# Side-chain preferences of a minibinder against a Rhodanobacteraceae protein

The target, a dinitrogenase iron-molybdenum cofactor biosynthesis domain-containing protein from Rhodanobacteraceae, was represented by this sequence: MKIKALDTIERIFVTCSMTAPSADIGVVELTSAHRRQGYSEIAVHYVIRRDGTVEKGRDESLRGAAAPAHASSSLQVCLIGGLTEFLETKGIFTVMQMDRLKRMASVYGVPLVFGHEPPLLSLKELLKEP

The starting minibinder had 69 residues: MENYEELAKIFSFDELAEMNAILKKRLKALRAKEKKSKKEKKEIKILKSGLKKGAATKVQIIIRESMNQ

Here is the predicted structure of the unmutated complex.
């Protein structure tokens, strides 16, 4: 079970936890969820909580697992959220989350790409979407 | 070198941004060349490494600031 190196960062690939705005979770909760899905560690490099707090996940020298198609060239960041309070997929992220994400993107000088990768899909299925 | 968290105590965000801007300018110039010498190919690897380390240090500053707000 070897995690390959991340050689270059050409984009920030943004995923979400598919949770309601009231779900006050972060890297601890995501690590548990990803381990239950069979990952040896959290699948993303950084987590941005609802209040804008940035938490470190997987070491960025290693490839993330949330975006397999782009894993060799993407920094992977998870925003907590993605659902409304009624568990609909049209959730809004906070201003603080978006500001922190933009500041992180400026550090690397790369575009943001919003994802459709397996962890997002898996969370939708666990939430019993039709 | 210790780790990026310790470097974040020494360098400011603005200092790192200025240093990275210089490295990025040189890297862009080298990448624009159609033919590159062996020395220039090595320089590209060094510049990429420096930019990566600078970015990692700046991210530690962002994390620290995000925890204090």
């Amino acid at each position: 079970m070897k995690i390959k190196a991340l050689d270059t960062i050409e984009r920030i690939f943004v995923t979400c936890s598919m949770t309601a705005p009231s779900a006050d979770i972060g890297v601890v909760e995501l690590t548990s969820a990803h381990r239950r899905q069979g990952y040896s560690e959290i699948a993303v490099h950084y987590v941005i909580r609802r209040d804008g707090t940035v938490e470190k996940g997987r070491d960025e020298s290693l490839r993330g697992a949330a975006a397999p198609a782009h894993a060799s060239s993407s920094l992977q960041v998870c925003l907590i959220g993605g659902l409304t309070e009624f568990l609909e997929t049209k959730g809004i992220f906070t201003v603080m989350q978006m500001d922190r994400l933009k500041r992180m993107a400026s550090v690397y000088g790369v575009p943001l790409v919003f994802g459709h990768e397996p962890p997002l899909l898996s969370l939708k299925e666990l939430l019993k979407e039709p | 070198m210790e780790n990026y968290e310790e470097l974040a105590k020494i360098f400011s965000f603005d200092e790192l941004a200025e240093m990275n801007a210089i490295l990025k300018k040189r890297l862009k110039a080298l990448r624009a060349k159609e033919k590159k010498s062996k020395k220039e190919k090595k320089e590209i690897k060094i510049l990429k490494s420096g930019l990566k380390k600078g970015a990692a240090t700046k991210v530690q500053i962002i994390i620290r600031e995000s925890m204090n707000q």

The site on the target comprised helical residues R100, R103, M104, V107 and Y108, strand residues Y46, G52, T53, V54 and K56, and loop residues L6 to I9, D51, E60, S61 and G109. All structures and binding effects described here were computed rather than measured. Each candidate was made from the best binder so far, termed the working design.

## 1. S66L

S66 lay in binder helix 3, its contacts unknown because the starting design could not be placed reliably on the target. Following S66L, predicted binding was reduced. This candidate also lacked a dependable pose, leaving the loss unexplained.

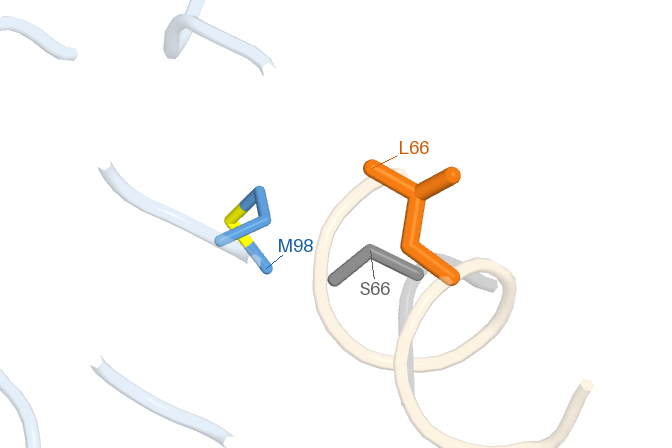
S66L near target M98, with the old binder laid onto the new pose (old side chain gray, new one orange, target residues blue). Dashes in these pictures mark polar contacts in a single prediction; a bond that most other predictions lack is treated as absent in the text.

## 2. K52R

The partners of binder K52, also in helix 3, were likewise unknown. Against the working design, K52R likely won on binding by a wide margin, and it was carried forward. R52 formed a salt bridge with target E60, lay against I9 and hydrogen-bonded to the backbone of L6, D7 and E60. Its guanidinium group, with several hydrogen-bond donors, probably anchored the binder between these loops.

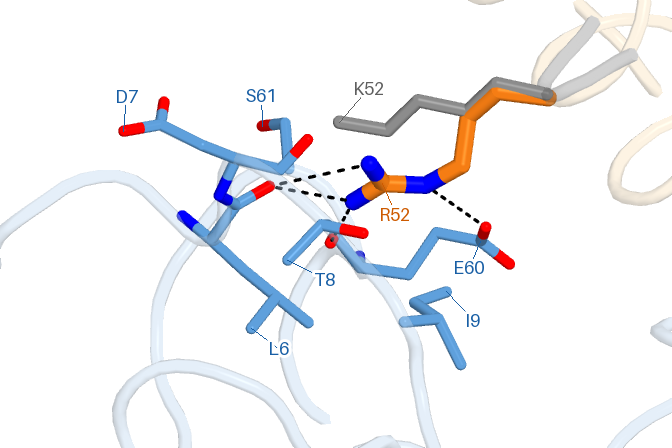
K52R among target L6, D7, I9 and E60.

## 3. I62D

Binder I62, in helix 3, rested against target R103. With I62D, the binder was expected to bind far worse. No reliable pose emerged. Although aspartate can pair with arginine, the useful contact was probably with the nonpolar stem of R103.

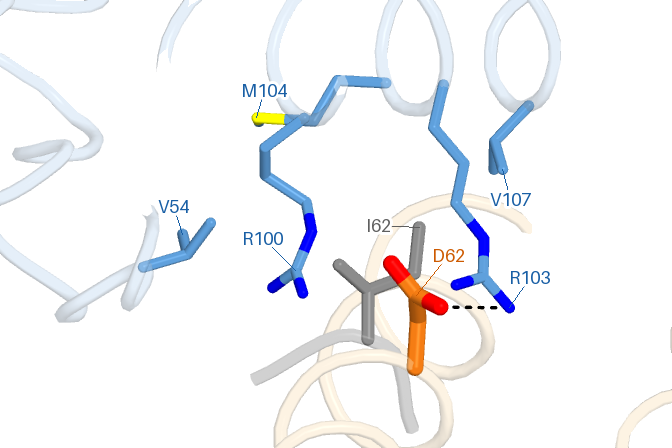
I62D near target R100, R103 and M104.

## 4. M67K

Near the end of helix 3, binder M67 grazed target T53. Following M67K, modelled binding was enhanced, and the mutation was retained. K67 only brushed target T53 and V54, so the contacts did not explain the gain.

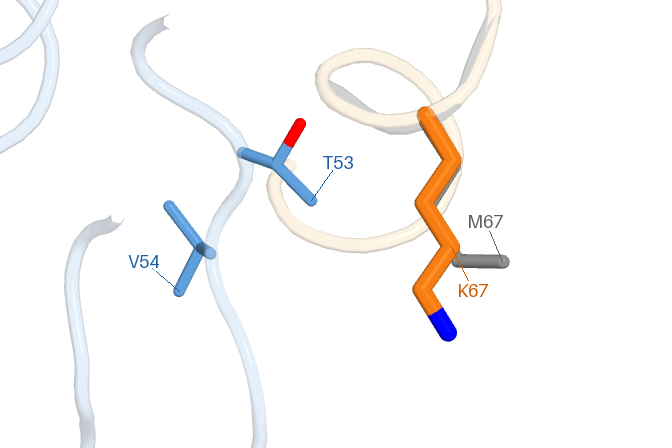
M67K beside target T53 and V54.

## 5. F13E

F13, in binder helix 2, lay against target R103 and V107. Compared with the working design, F13E likely lost heavily on binding. E13 formed a salt bridge with R103, and binder I62 reached target M104, but neither apparently made up for the ring's broad nonpolar surface.

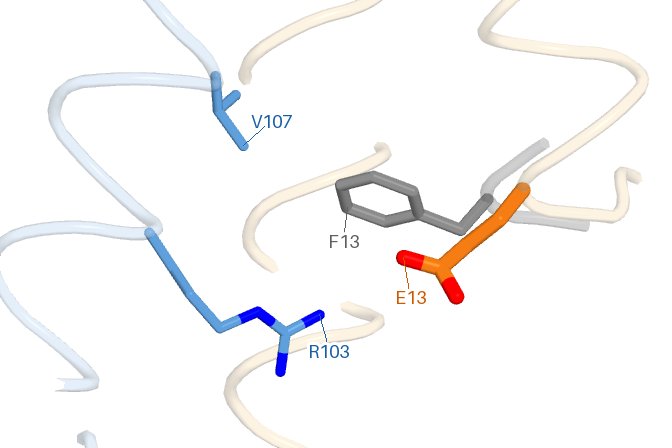
F13E beside target R103 and V107.

## 6. Q60V

Binder Q60, in helix 3, made only glancing contact with target K56. Once Q60V was made, the binder was predicted to bind much more weakly. It could no longer be placed reliably. So slight a contact hardly explained this, although short, β-branched valine may have suited the helix and its polar surroundings poorly.

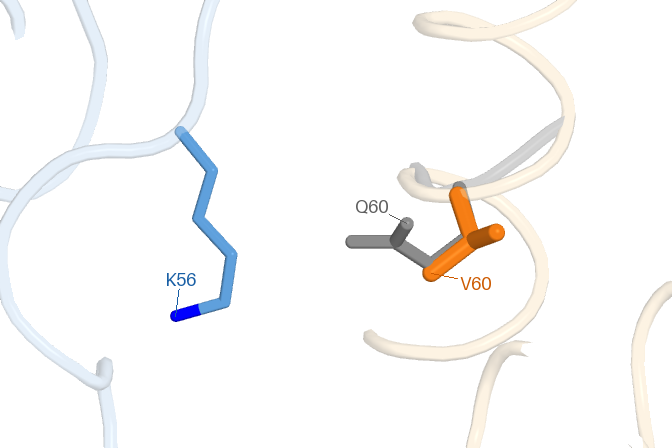
Q60V beside target K56.

## 7. A55L

A55, in binder helix 3, sat against target Y108. Following A55L, computed binding was sharply reduced. L55 touched both V107 and Y108 of the target, so the added contact brought no benefit; its branched side chain may have fitted awkwardly between the helices.

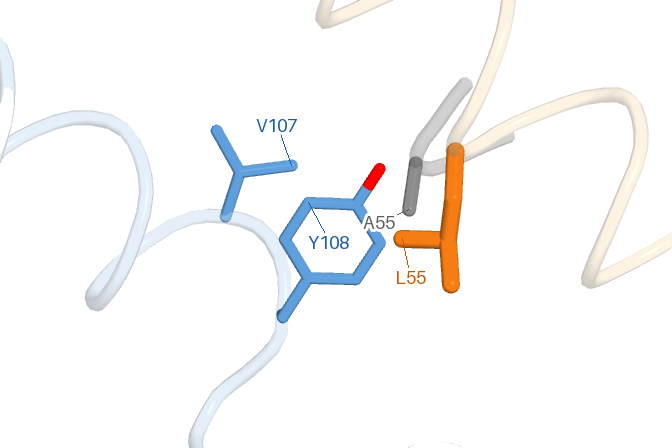
A55L beside target V107 and Y108.

## 8. A55F

A55F placed an aromatic ring where the same alanine met target Y108. Against the working design, it likely lost by a wide margin. No dependable pose was found, plausibly because a rigid ring could not bend away from the target helix.

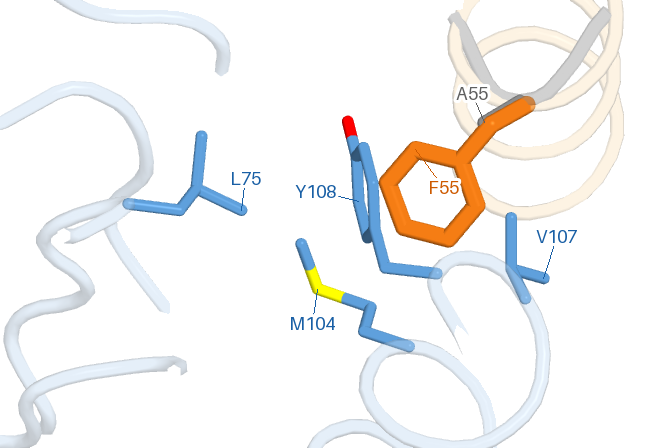
A55F laid onto the earlier design's pose, near target L75, M104, V107 and Y108.

## 9. R52W/K67W

Binder R52 engaged the target loops, while K67 brushed target T53 and V54. With R52W/K67W, the binder was expected to bind far worse. Its placement became uncertain. Loss of the arginine's polar network was a plausible cause, but the two mutations were not separated.

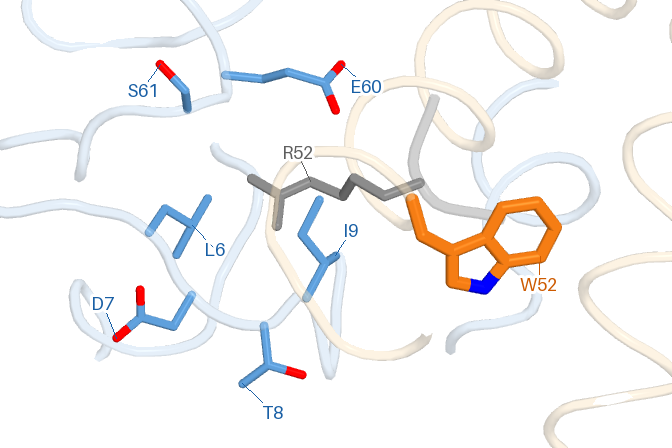
R52W laid onto the earlier design's pose, among target L6, D7, I9 and E60.

## 10. I63L/S66Q

In binder helix 3, I63 contacted target Y46 and V54, while S66 nestled against target T53, V54 and R100 and hydrogen-bonded to the V54 backbone. Following I63L/S66Q, predicted binding was greatly reduced. No reliable pose remained. Glutamine may have been too long for the serine's niche, although leucine's different shape could also have contributed.

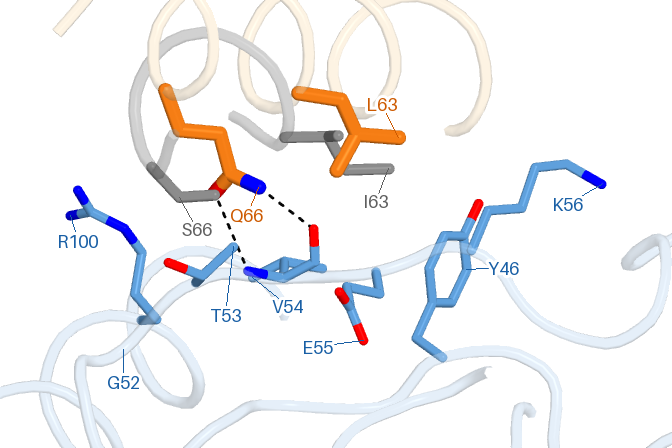
I63L/S66Q near target Y46, T53, V54 and R100.

## 11. F13M

F13M substituted a flexible chain for the binder ring covering target R103 and V107. Relative to the working design, it likely lost substantially. M13 merely grazed R103, suggesting that hydrophobicity without a flat ring was insufficient.

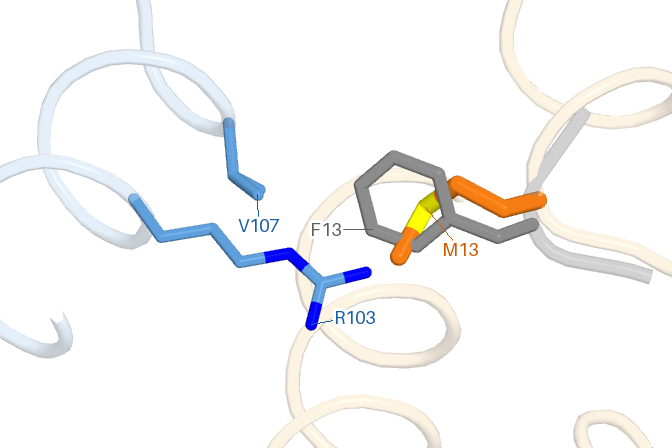
F13M beside target R103 and V107.

## 12. K24R/R52N

Binder K24, in helix 2, had no stable target contact, whereas R52 bridged the target loops. Given K24R/R52N, the binder was predicted to bind far less well. R24 skimmed target V107, N52 skimmed target I9, and binder S66 lost its packing against target V54. Asparagine, short and neutral, probably could not reproduce the arginine's bonds, though its effect was not isolated.

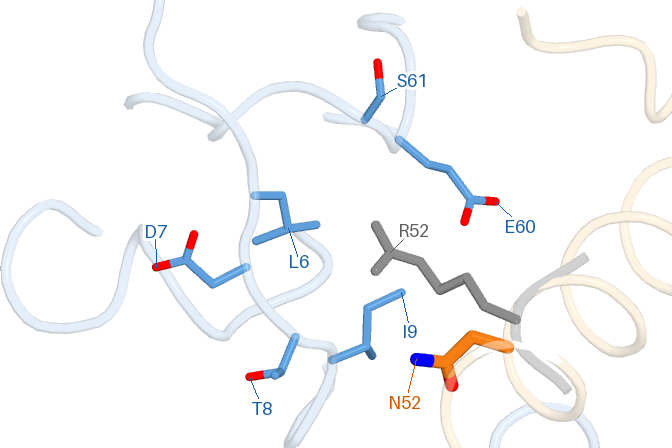
R52N among target L6, D7, I9 and E60.

## 13. R52E

R52E reversed the charge of the binder residue paired with target E60. Following this mutation, modelled binding fell steeply. E52 made no lasting contact, although binder I62 gained one with target M104. A carboxylate cannot donate hydrogen bonds to backbone carbonyls, and the acidic loops probably repelled it.

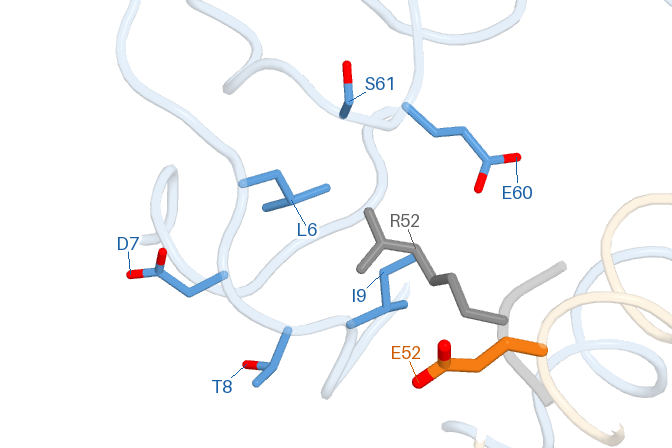
R52E among target L6, D7, I9 and E60.

## 14. I62Y

I62Y enlarged the binder side chain resting on target R103. Against the working design, it likely lost heavily. The candidate had no trustworthy pose. Together with I62D, this suggested a preference for a nonpolar residue of moderate size.

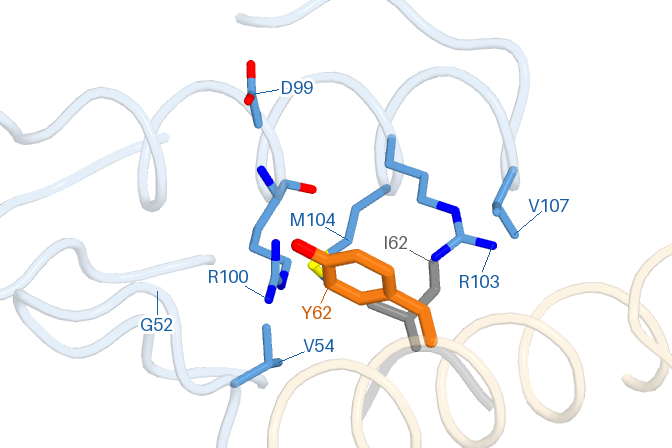
I62Y laid onto the earlier design's pose, near target R100, R103 and M104.

## 15. V59M/Q60E

In binder helix 3, V59 lay against target Y46 and Y108, and Q60 grazed target K56. With V59M/Q60E, the binder was expected to bind better, and both mutations entered the working design. M59 kept both tyrosine contacts and reached target M104, while binder E60 formed a salt bridge with target K56. Fuller packing, charge pairing or both could have supplied the gain.

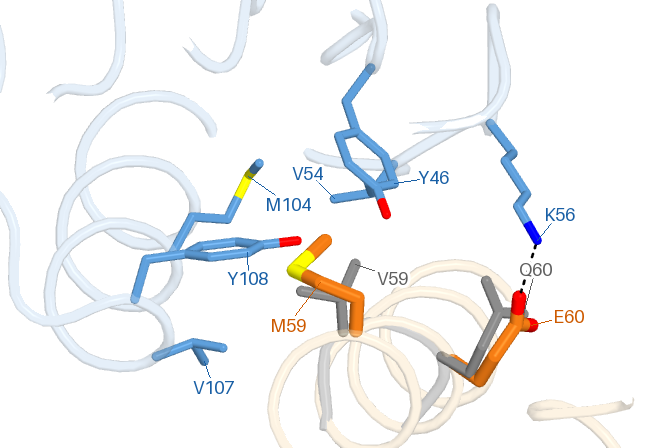
V59M/Q60E near target Y46, K56, M104 and Y108.

## 16. N3K/R52K

Binder N3, in a loop, had no persistent target partner, while R52 still held the target loops. Following N3K/R52K, computed binding was reduced. Neither lysine engaged the target steadily. Binder M59 and I62 gained contacts with target V107 and M104, respectively, and binder I63 exchanged target Y46 for K56. Read alongside candidate 2, this suggested that positive charge alone could not replace arginine.

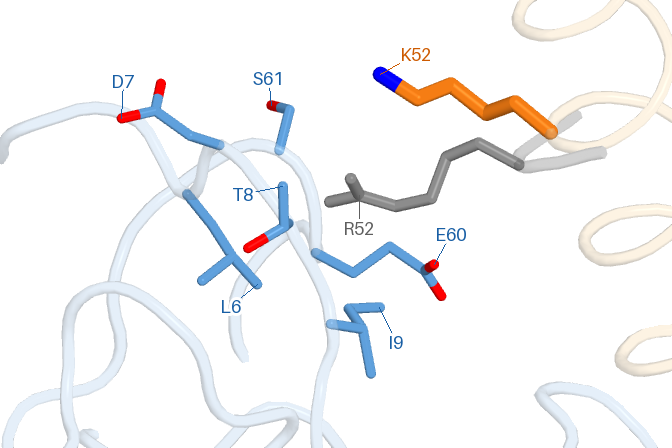
R52K among target L6, D7, I9 and E60.

## 17. F13Y/E60R

Binder F13 covered target R103 and V107, and binder E60 paired with target K56. F13Y/E60R likely tied with the working design on binding and was not adopted. Y13 preserved the ring's contacts. Binder R60 lay against K56 despite their like charges, and binder I63 also reached K56. The salt bridge thus appeared dispensable, unless the mutations offset one another.

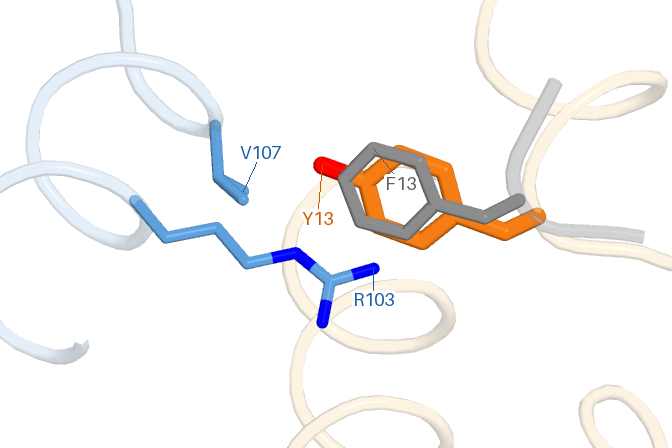
F13Y beside target R103 and V107.

## 18. A55M/I63V

Binder A55 met target Y108, and binder I63 met target Y46 and V54. With A55M/I63V, the binder was predicted to bind about equally well, and the working design was kept. M55 touched target V107 and Y108, while V63 retained only V54. Binder M59 and E60 added packing against target V107 and K56, respectively. Flexible methionine may have fitted where leucine and phenylalanine had not, although its neighbours also differed.

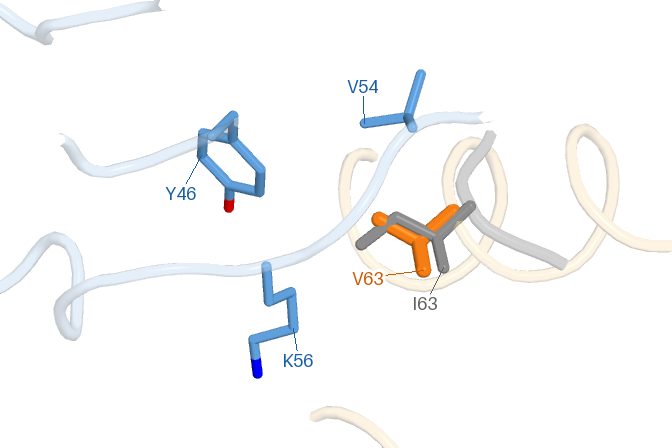
I63V near target Y46, V54 and K56.

## The final design and the target's preferences

The best design was candidate 15, carrying K52R/V59M/Q60E/M67K. Its interface was modelled with confidence, and its predicted binding far exceeded that of the start.

Its sequence was: MENYEELAKIFSFDELAEMNAILKKRLKALRAKEKKSKKEKKEIKILKSGLRKGAATKMEIIIRESKNQ

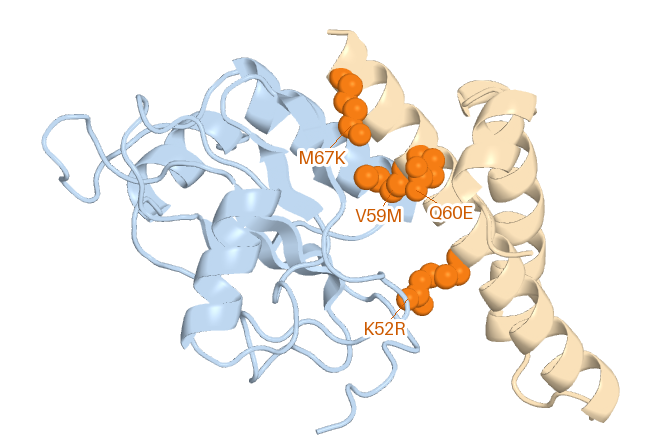
The final complex, with the target pale blue, the binder pale orange and side chains differing from the start as orange spheres.

Binder helix 3 carried most of the interface. The predictions most clearly favored arginine at position 52, bonded to target E60 and the loop backbone. They also favored an aromatic ring at binder position 13, over target R103 and V107, and medium-sized nonpolar side chains at binder positions 59, 62 and 63, against target Y46, V54, R103, M104 and Y108.

Around this core, they favored a binder with alanine at 55, a long polar residue at 60, lysine at 67 and probably serine at 66, beside the target strand. Binder K58 lay against target V107 and binder E65 paired with target R103, but neither was varied. The changes to avoid, by these predictions, were replacing R52, removing the ring at 13, and introducing leucine or phenylalanine at 55, valine at 60, or aspartate or tyrosine at 62.